Student: The target is the PRD domain-containing protein from Clostridioides difficile.

Target sequence: DESLLDKMSKLASHVDEKFFEVSTKIIAYAEANLNTKLYEYIYVALTDHIAFAIKRYHENITIKNDLLHEIKRIHKKEYEIGKWAVDYINKEFDVKFPVDEAGFIAMHIVNSNYKGSSKESLLITKIVKDILNIIRYYYRVEFKEDDINYDRLLTHLKFFAKRLVKKEKINDTNNEIIDIIKVKYEKDYDCAYKIKTHVEKNYDYYVSQDELLYLTLHIKRVISVLNL

Starting minibinder sequence: SEAARIFEPDLREILRFAQPYLDEFRAKPLTPSDRRILLFLSRFLSDTANRHRDSQPPDVVAAFRRFAREHKALAFRN

Folding the sequences together gives this model.
């Protein structure tokens, strides 16, 4: 229930303005590289994070990022921005942050891009991770991280996960098409159905028939290219 | 634009609290800490105006600039 200005005021009362200046540059860099605006709450979140991270550094407290591998794979652009930010912070504060910090900064950027809480962004990341694992296991394939078709799949999985977490409804498409797709792309539909079952059981989100069709077609596209 | 529609409610929310917040500082003697807070908020508000100047309605941008000036002016009150 606290306003953004209240949060900024509290931050200003005990955080040196240098942390805000550093955050402003990181946000500007992120917006330029993502070609988008970030929600204003990132000023508070990022400034507070950096100040706290610097404090921990001087207290010799190291925090591991348990999702670093997933962040690097799923949020590649934000992770590269995070690495830039770490280099910038290291120079500005004469510190040597570990790469884990690039992951934490990347997630602050992801959070502000979704206009979501830290909880929502982590949930999106975990859902995408789970889906990729289901596809990988089902087809016995590995995704090359520099493959444009993997990037396309990843983009669509992020949108899917975001719609679930935000409880956004995708408009109905042609329901007659689903019966055709079940027959024509039977394996891909079966894989998508396993994803539906997993998401509904483990995250308590409903996966509509339109979403199931969405998943089926995008899985089919990627798998078709990989078998070449 | 789509970006303008998405951000505008959040920006107007910030503006809704800016006047009461300013009034709170006006009603009391200012400590050096209060003055630092006012300058910090002024920079934030001004930066927000600049970041959104081409995408938001002119009244929103102007309001951010007005509050930035008012917080700064208050920080230097004798």
């Amino acid at each position: 229930d606290e306003s953004l200005l209240d949060k900024m005021s509290k931050l200003a009362s005990h955080v040196d303005e240098k942390f805000f200046e550093v955050s402003t540059k990181i946000i500007a860099y992120a917006e330029a590289n993502l070609n988008t605006k970030l929600y204003e709450y990132i000023y508070v979140a990022l400034t507070d994070h950096i100040a706290f991270a610097i404090k921990r550094y001087h207290e010799n407290i190291t925090i591991k990022n348990d999702l670093l591998h997933e962040i690097k794979r799923i949020h590649k652009k934000e992770y590269e921005i995070g690495k830039w930010a770490v280099d910038y912070i290291n120079k500005e504060f004469d510190v040597k942050f570990p790469v884990d910090e690039a992951g934490f900064i990347a997630m602050h950027i992801v959070n502000s891009n979704y206009k979501g809480s830290s909880k929502e962004s982590l949930l999106i990341t975990k859902i995408v991770k789970d889906i990729l694992n289901i596809i990988r296991y089902y087809y016995r394939v590995e995704f090359k991280e520099d493959d444009i078709n993997y990037d396309r799949l990843l983009t669509h999985l992020k949108f899917f996960a975001k719609r679930l977490v935000k409880k956004e409804k995708i408009n109905d498409t042609n329901n007659e098409i689903i019966d055709i797709i079940k027959v024509k792309y039977e394996k891909d539909y079966d894989c998508a159905y396993k994803i539906k079952t997993h998401v509904e059981k483990n995250y308590d989100y409903y996966v509509s028939q339109d979403e199931l069709l969405y998943l089926t077609l995008h899985i089919k596209r990627v798998i078709s290219v990989l078998n070449l | 634009s789509e970006a303008a529609r998405i951000f505008e409610p959040d920006l107007r929310e910030i503006l809704r609290f800016a006047q009461p917040y300013l009034d709170e500082f006006r009603a009391k003697p200012l400590t050096p800490s209060d003055r630092r807070i006012l300058l910090f908020l002024s920079r934030f508000l001004s930066d927000t105006a600049n970041r959104h100047r081409d995408s938001q309605p002119p009244d929103v941008v102007a309001a951010f600039r007005r509050f930035a000036r008012e917080h700064k002016a208050l920080a230097f009150r004798n």

All structures and outcomes here are computed predictions, not assay measurements.

The first design is Y21N. The binder's Y21 lies against target D6 and S9 and hydrogen-bonds to S9. What happens?

Tutor: It ranks better and becomes the running best. N21 only grazes those residues and loses the hydrogen bond, so the contacts don't explain the gain. Perhaps a bulky ring suits this polar spot poorly.

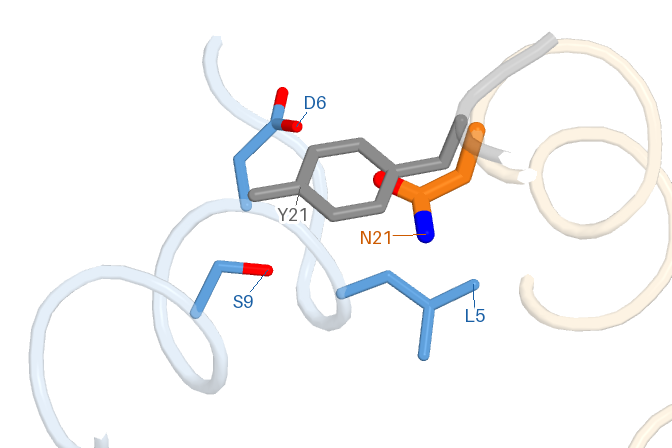
Y21N beside target L5, D6 and S9, with the old side chain gray, the new one orange and target residues blue. These views use one predicted model apiece and draw its polar contacts as dashes; the text counts only contacts that most of the models share.

Student: What about I14R+L41Q? The binder's I14 touches target L4, L5 and E40, and its L41 touches target M8.

Tutor: This design ranks far worse, with no reliable placement on the target. Both replacements put polar groups against a largely hydrophobic patch, which is probably costly, though either could be responsible.

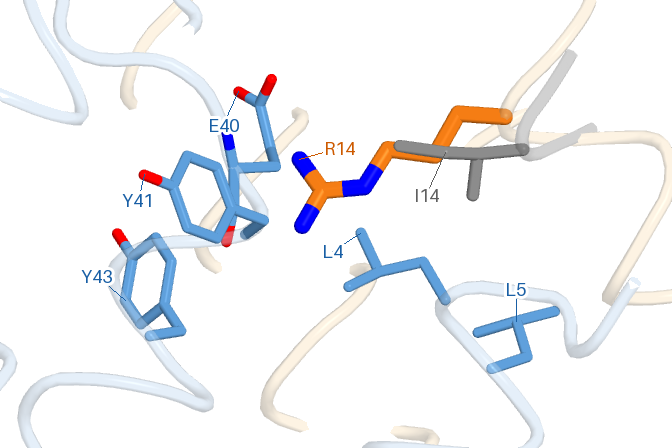
I14R laid onto the earlier design's pose, near target L4, L5 and E40.

Student: And F40W+H52K? The binder's F40 sits among target M8, L11, A12 and F20, while its H52 touches target K37 and hydrogen-bonds to E40.

Tutor: It is expected to be a far weaker binder, and its bound position is uncertain. Tryptophan may be too large for that pocket, but the lysine's effect can't be separated out.

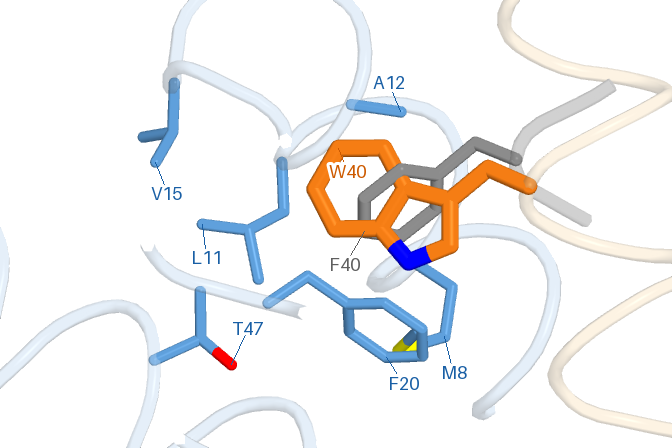
F40W among target M8, L11, A12 and F20.

Student: F40Y+F44L changes that same ring and the binder's F44, which contacts target L4, L5, M8, F20, E40 and Y43. How does it fare?

Tutor: It ranks worse. Y40 hydrogen-bonds to the backbone of target V15 and E17 but leaves M8, L11 and F20, while L44 loses target L5 and E40. The new polar bonds apparently don't repay the lost packing.

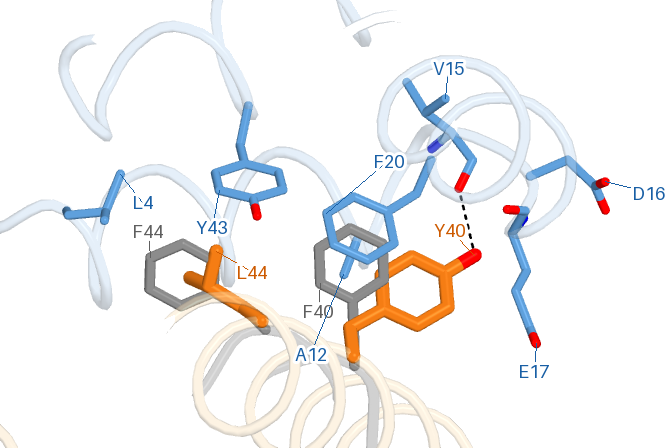
F40Y+F44L with target L4, A12, V15, E17, F20 and Y43.

Student: The binder's R51 forms salt bridges with target E31 and E40 and hydrogen-bonds to K37, Y43 and the L38 backbone. What does R51V do?

Tutor: The design ranks far worse, and no dependable complex emerges. A short, uncharged valine cannot reproduce that side-chain network, which likely anchors the binder's second helix.

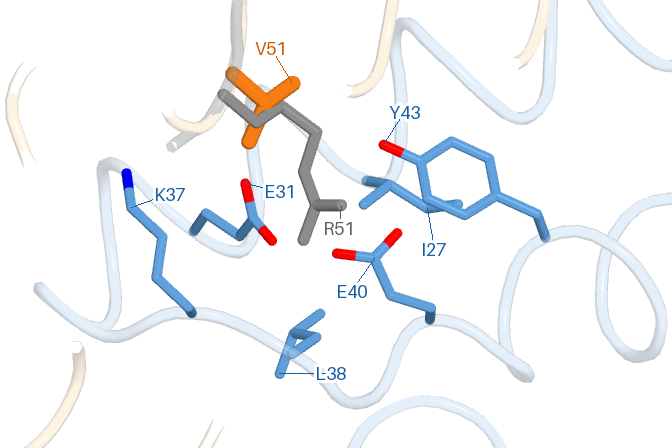
R51V with target E31, K37, L38, E40 and Y43.

Student: How about A18F, where the binder's alanine just brushes target L5?

Tutor: A much weaker binder is expected, without a trustworthy pose. There may be no room for a ring at this point on the first helix.

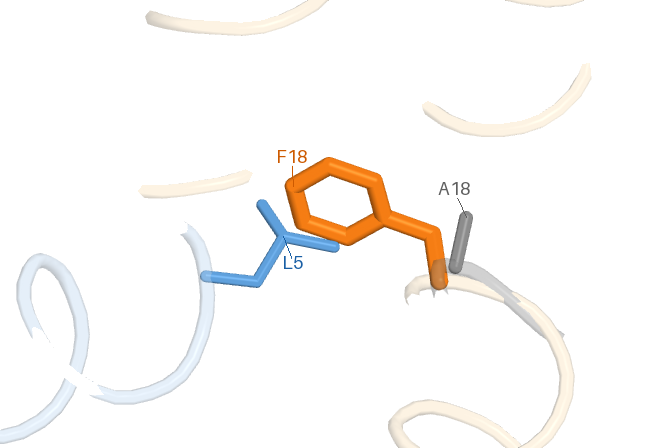
A18F superimposed on the earlier design's pose, beside target L5.

Student: I6L+R51F changes the binder's I6, which rests on target Y39, and again the arginine that pairs with target E31 and E40. The result?

Tutor: It ranks far worse and cannot be placed with confidence. As with valine, losing the arginine's charge and hydrogen bonds is the likely cause, though I6L may contribute.

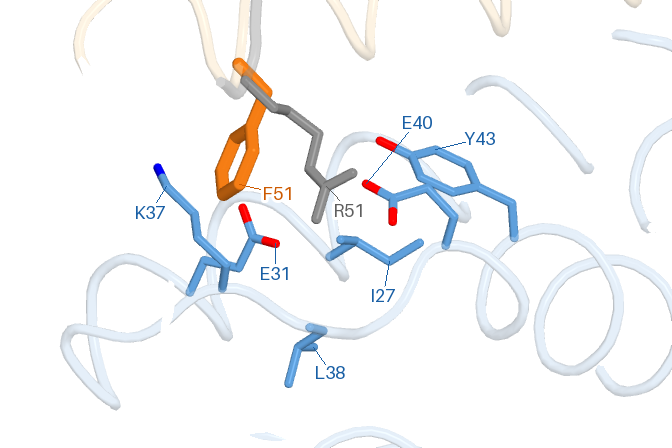
R51F with target I27, E31, E40 and Y43.

Student: What of F7M+R43Y? The binder's F7 lies on target loop residues K37, L38 and Y39, and its R43 forms salt bridges with target E17 and E21.

Tutor: This ranks far worse, leaving no credible contacts to read. Tyrosine cannot balance those acidic side chains, a plausible cause, but this pair alone doesn't settle which replacement matters.

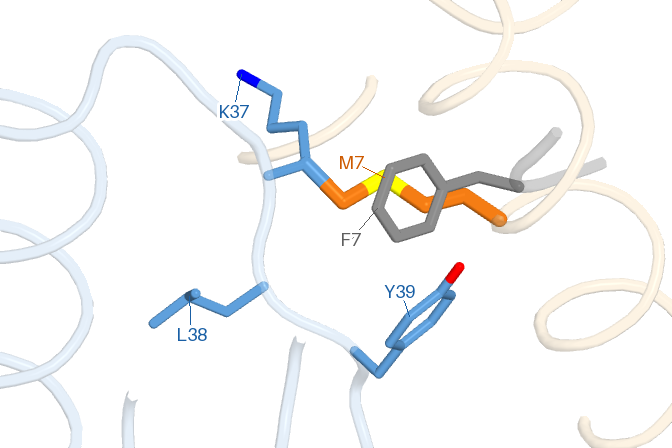
F7M against target K37, L38 and Y39.

Student: L11M+R43E alters the same arginine, plus the binder's L11, which scarcely reaches target E40. What is predicted?

Tutor: A far weaker binder, with no settled pose. Glutamate would face target E17 and E21, so repulsion is a reasonable suspect. The running best still carries only Y21N.

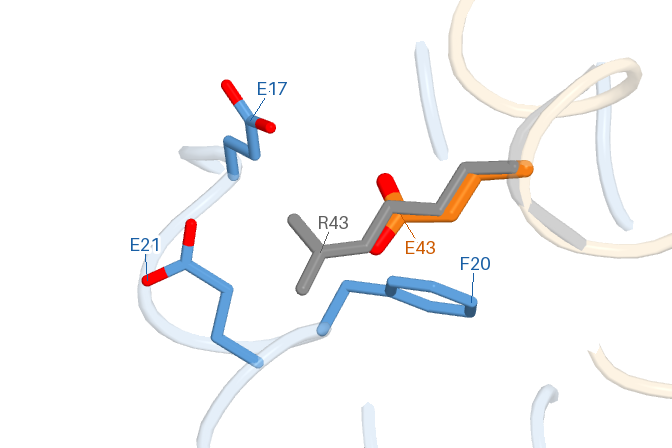
R43E near target E17, F20 and E21.

Student: In F17Q+S33N, the binder's F17 touches target S3, and its S33 has no steady partner. How does that compare?

Tutor: It ranks better, and both replacements carry forward. Q17 still touches target S3, and N33 adds a hydrogen bond to target S13. Amides plausibly suit these serines, although neither replacement can take sole credit.

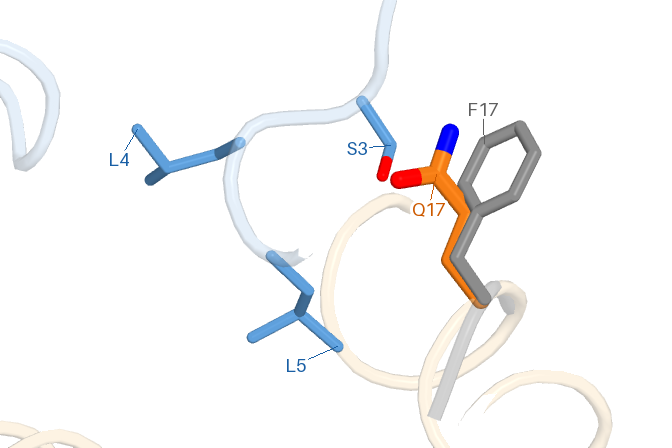
F17Q beside target S3, L4 and L5.

Student: And D10H+N21K? The binder's D10 touches target Y39 and forms a salt bridge with K115, while its N21 skims target L5, D6 and S9.

Tutor: This is expected to be a stronger binder and becomes the running best. H10 gives up the salt bridge but contacts target Y39, E40 and Y41, hydrogen-bonding to E40. K21 lies along target L5 and pairs with D6. Both may better complement the acidic surface, even though binder E24 now sits near target D6.

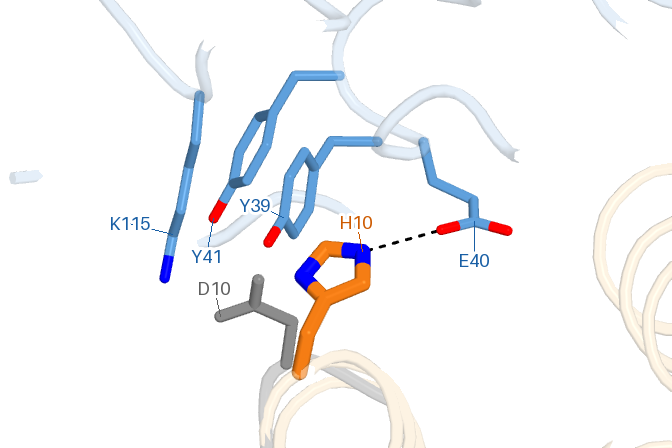
D10H with target Y39, E40, Y41 and K115.

Student: What about F7M alone, replacing the ring on target K37, L38 and Y39?

Tutor: It ranks better and joins the running best. M7 keeps target K37 and Y39 and trades L38 for Y114, perhaps because a flexible chain follows these loops more easily. That points to R43Y as the problem in F7M+R43Y, although the surrounding sequence now differs.

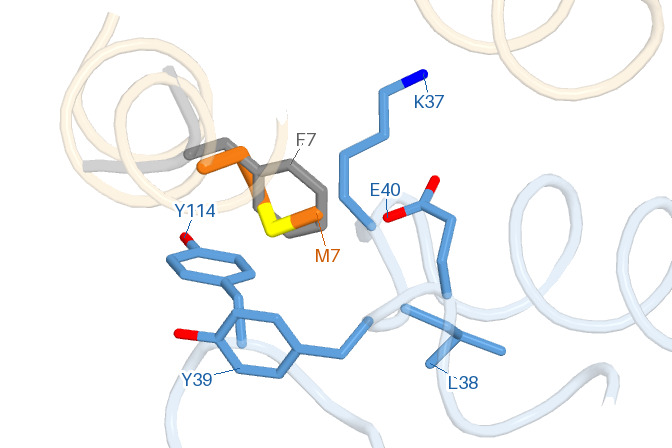
F7M with target K37, L38, Y39 and Y114.

Student: The binder's R51 now touches target I27 as well as its polar partners. How does R51L do?

Tutor: It ranks far worse. L51 touches target A28 and keeps its backbone hydrogen bond to K37, but the salt bridges and the bonds to target L38 and Y43 disappear. Valine, phenylalanine and leucine together suggest that hydrophobic contact is no substitute here.

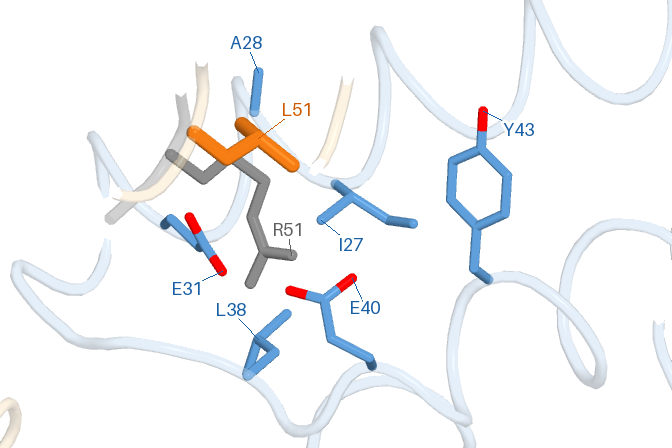
R51L with target I27, A28, E31, E40 and Y43.

Student: In H10Y+F40I, the binder's H10 starts out against target Y39 and hydrogen-bonded to E40, and its F40 against target M8, L11, A12 and F20. What follows?

Tutor: The ranking is about level, so the running best stays. Y10 hydrogen-bonds to the backbone of target E40 and Y41. I40 keeps target A12 and F20 and adds E17, but loses M8 and L11. Both changes may be tolerated, or a gain may offset a loss.

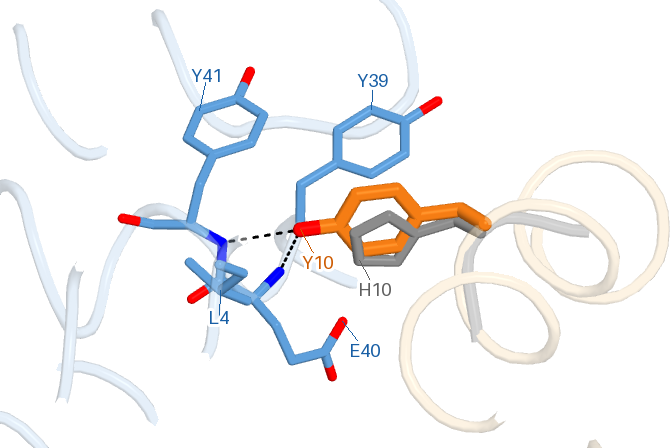
H10Y near target Y39, E40 and Y41.

Student: And M7I+R43F? The binder's M7 contacts target K37, Y39 and Y114, and its R43 pairs with target E17 and E21.

Tutor: A weaker binder is expected. I7 misses target Y114, and F43 rests on target F20 and E21 without salt bridges. Binder H10 also loses its hold on target E40. Any of these losses could matter.

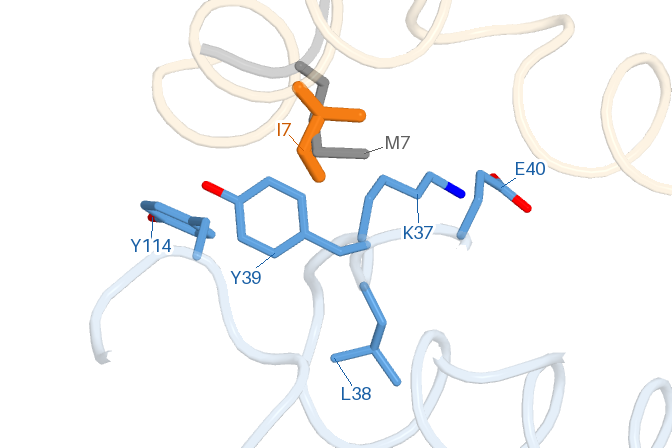
M7I with target K37, Y39 and Y114.

Student: What does I6M+T48K do? The binder's I6 now touches target Y114, and its T48 touches target E40.

Tutor: It ranks far worse. M6 only grazes target Y39, while K48 gains a salt bridge to target E40 and a hydrogen bond to Y43. Binder H10 loses a hydrogen bond to target E40, so lysine may compete for an already engaged partner, but the contacts don't clearly explain so large a drop.

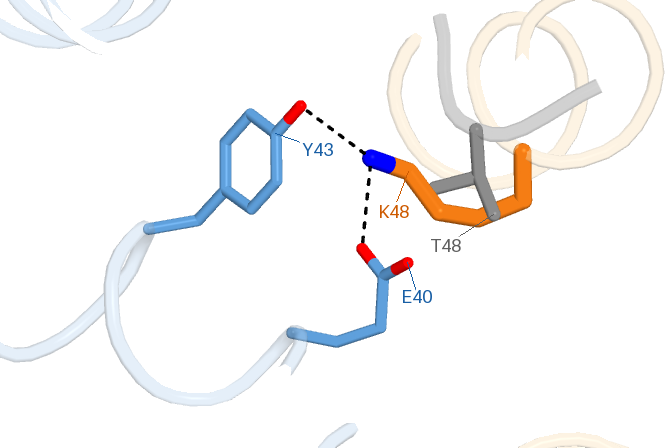
T48K beside target E40 and Y43.

Student: K21L+F40H replaces the lysine on target L5 and D6, and the ring among target M8, L11, A12 and F20. How does it rank?

Tutor: Far worse. L21 keeps target L5 but loses the D6 salt bridge. H40 hydrogen-bonds to target E17 and loses target L11. Removing a charge pair and putting a polar ring in a hydrophobic pocket could both hurt.

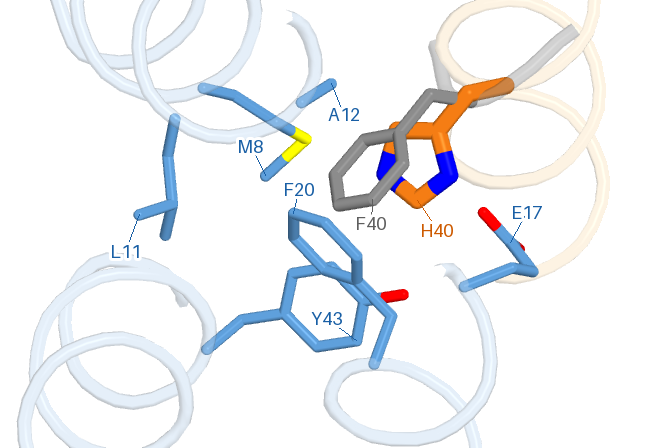
F40H among target M8, L11, A12, E17 and F20.

Student: What about K21Y+T48R, changing that same lysine and the threonine against target E40?

Tutor: It is expected to be a much weaker binder. Y21 regains its hydrogen bond to target S9 but cannot form the D6 salt bridge. R48 bonds to target E40 and Y43, while binder H10 loses E40 altogether. This echoes T48K and again hints at competition, though neither replacement at 48 appears alone.

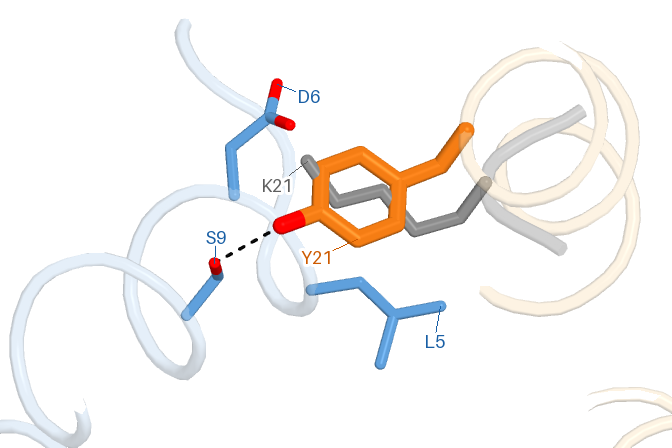
K21Y beside target L5, D6 and S9.

Student: Which design is best overall?

Tutor: The one carrying F7M+D10H+F17Q+Y21K+S33N relative to the start. It ranks far better than the starting design, and its interface is predicted with confidence.

Its sequence: SEAARIMEPHLREILRQAQPKLDEFRAKPLTPNDRRILLFLSRFLSDTANRHRDSQPPDVVAAFRRFAREHKALAFRN

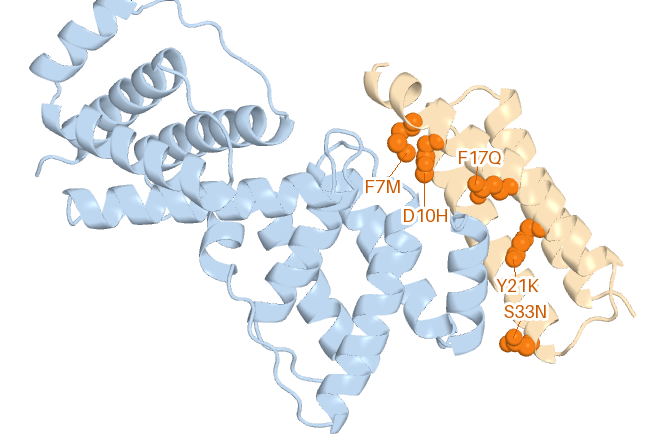
The whole final complex, with the target pale blue, the binder pale orange and side chains that differ from the start as orange spheres.

Student: So what does this target want from a binder?

Tutor: The predictions favor two helices with a hydrophobic center flanked by matched charges. Binder I14, F40, L41 and F44 cover the target patch around L4, L5, M8, A12 and F20. Binder R51 has the clearest individual support, tying together target E31, E40 and Y43. Binder R43 meets target E17 and E21, and binder K21 meets target D6.

Around the edges, they favor a flexible methionine at binder position 7, a hydrogen-bonding ring at 10, and amides at 17 and 33, though only the methionine's gain is isolated.

They disfavor hydrophobic residues at 51 and a bulky ring at 18. Paired replacements also argue, less directly, against polar side chains in the center, tryptophan at 40, losing the positive charge at 43, and long basic side chains at 48, where a new salt bridge accompanies much weaker predicted binding.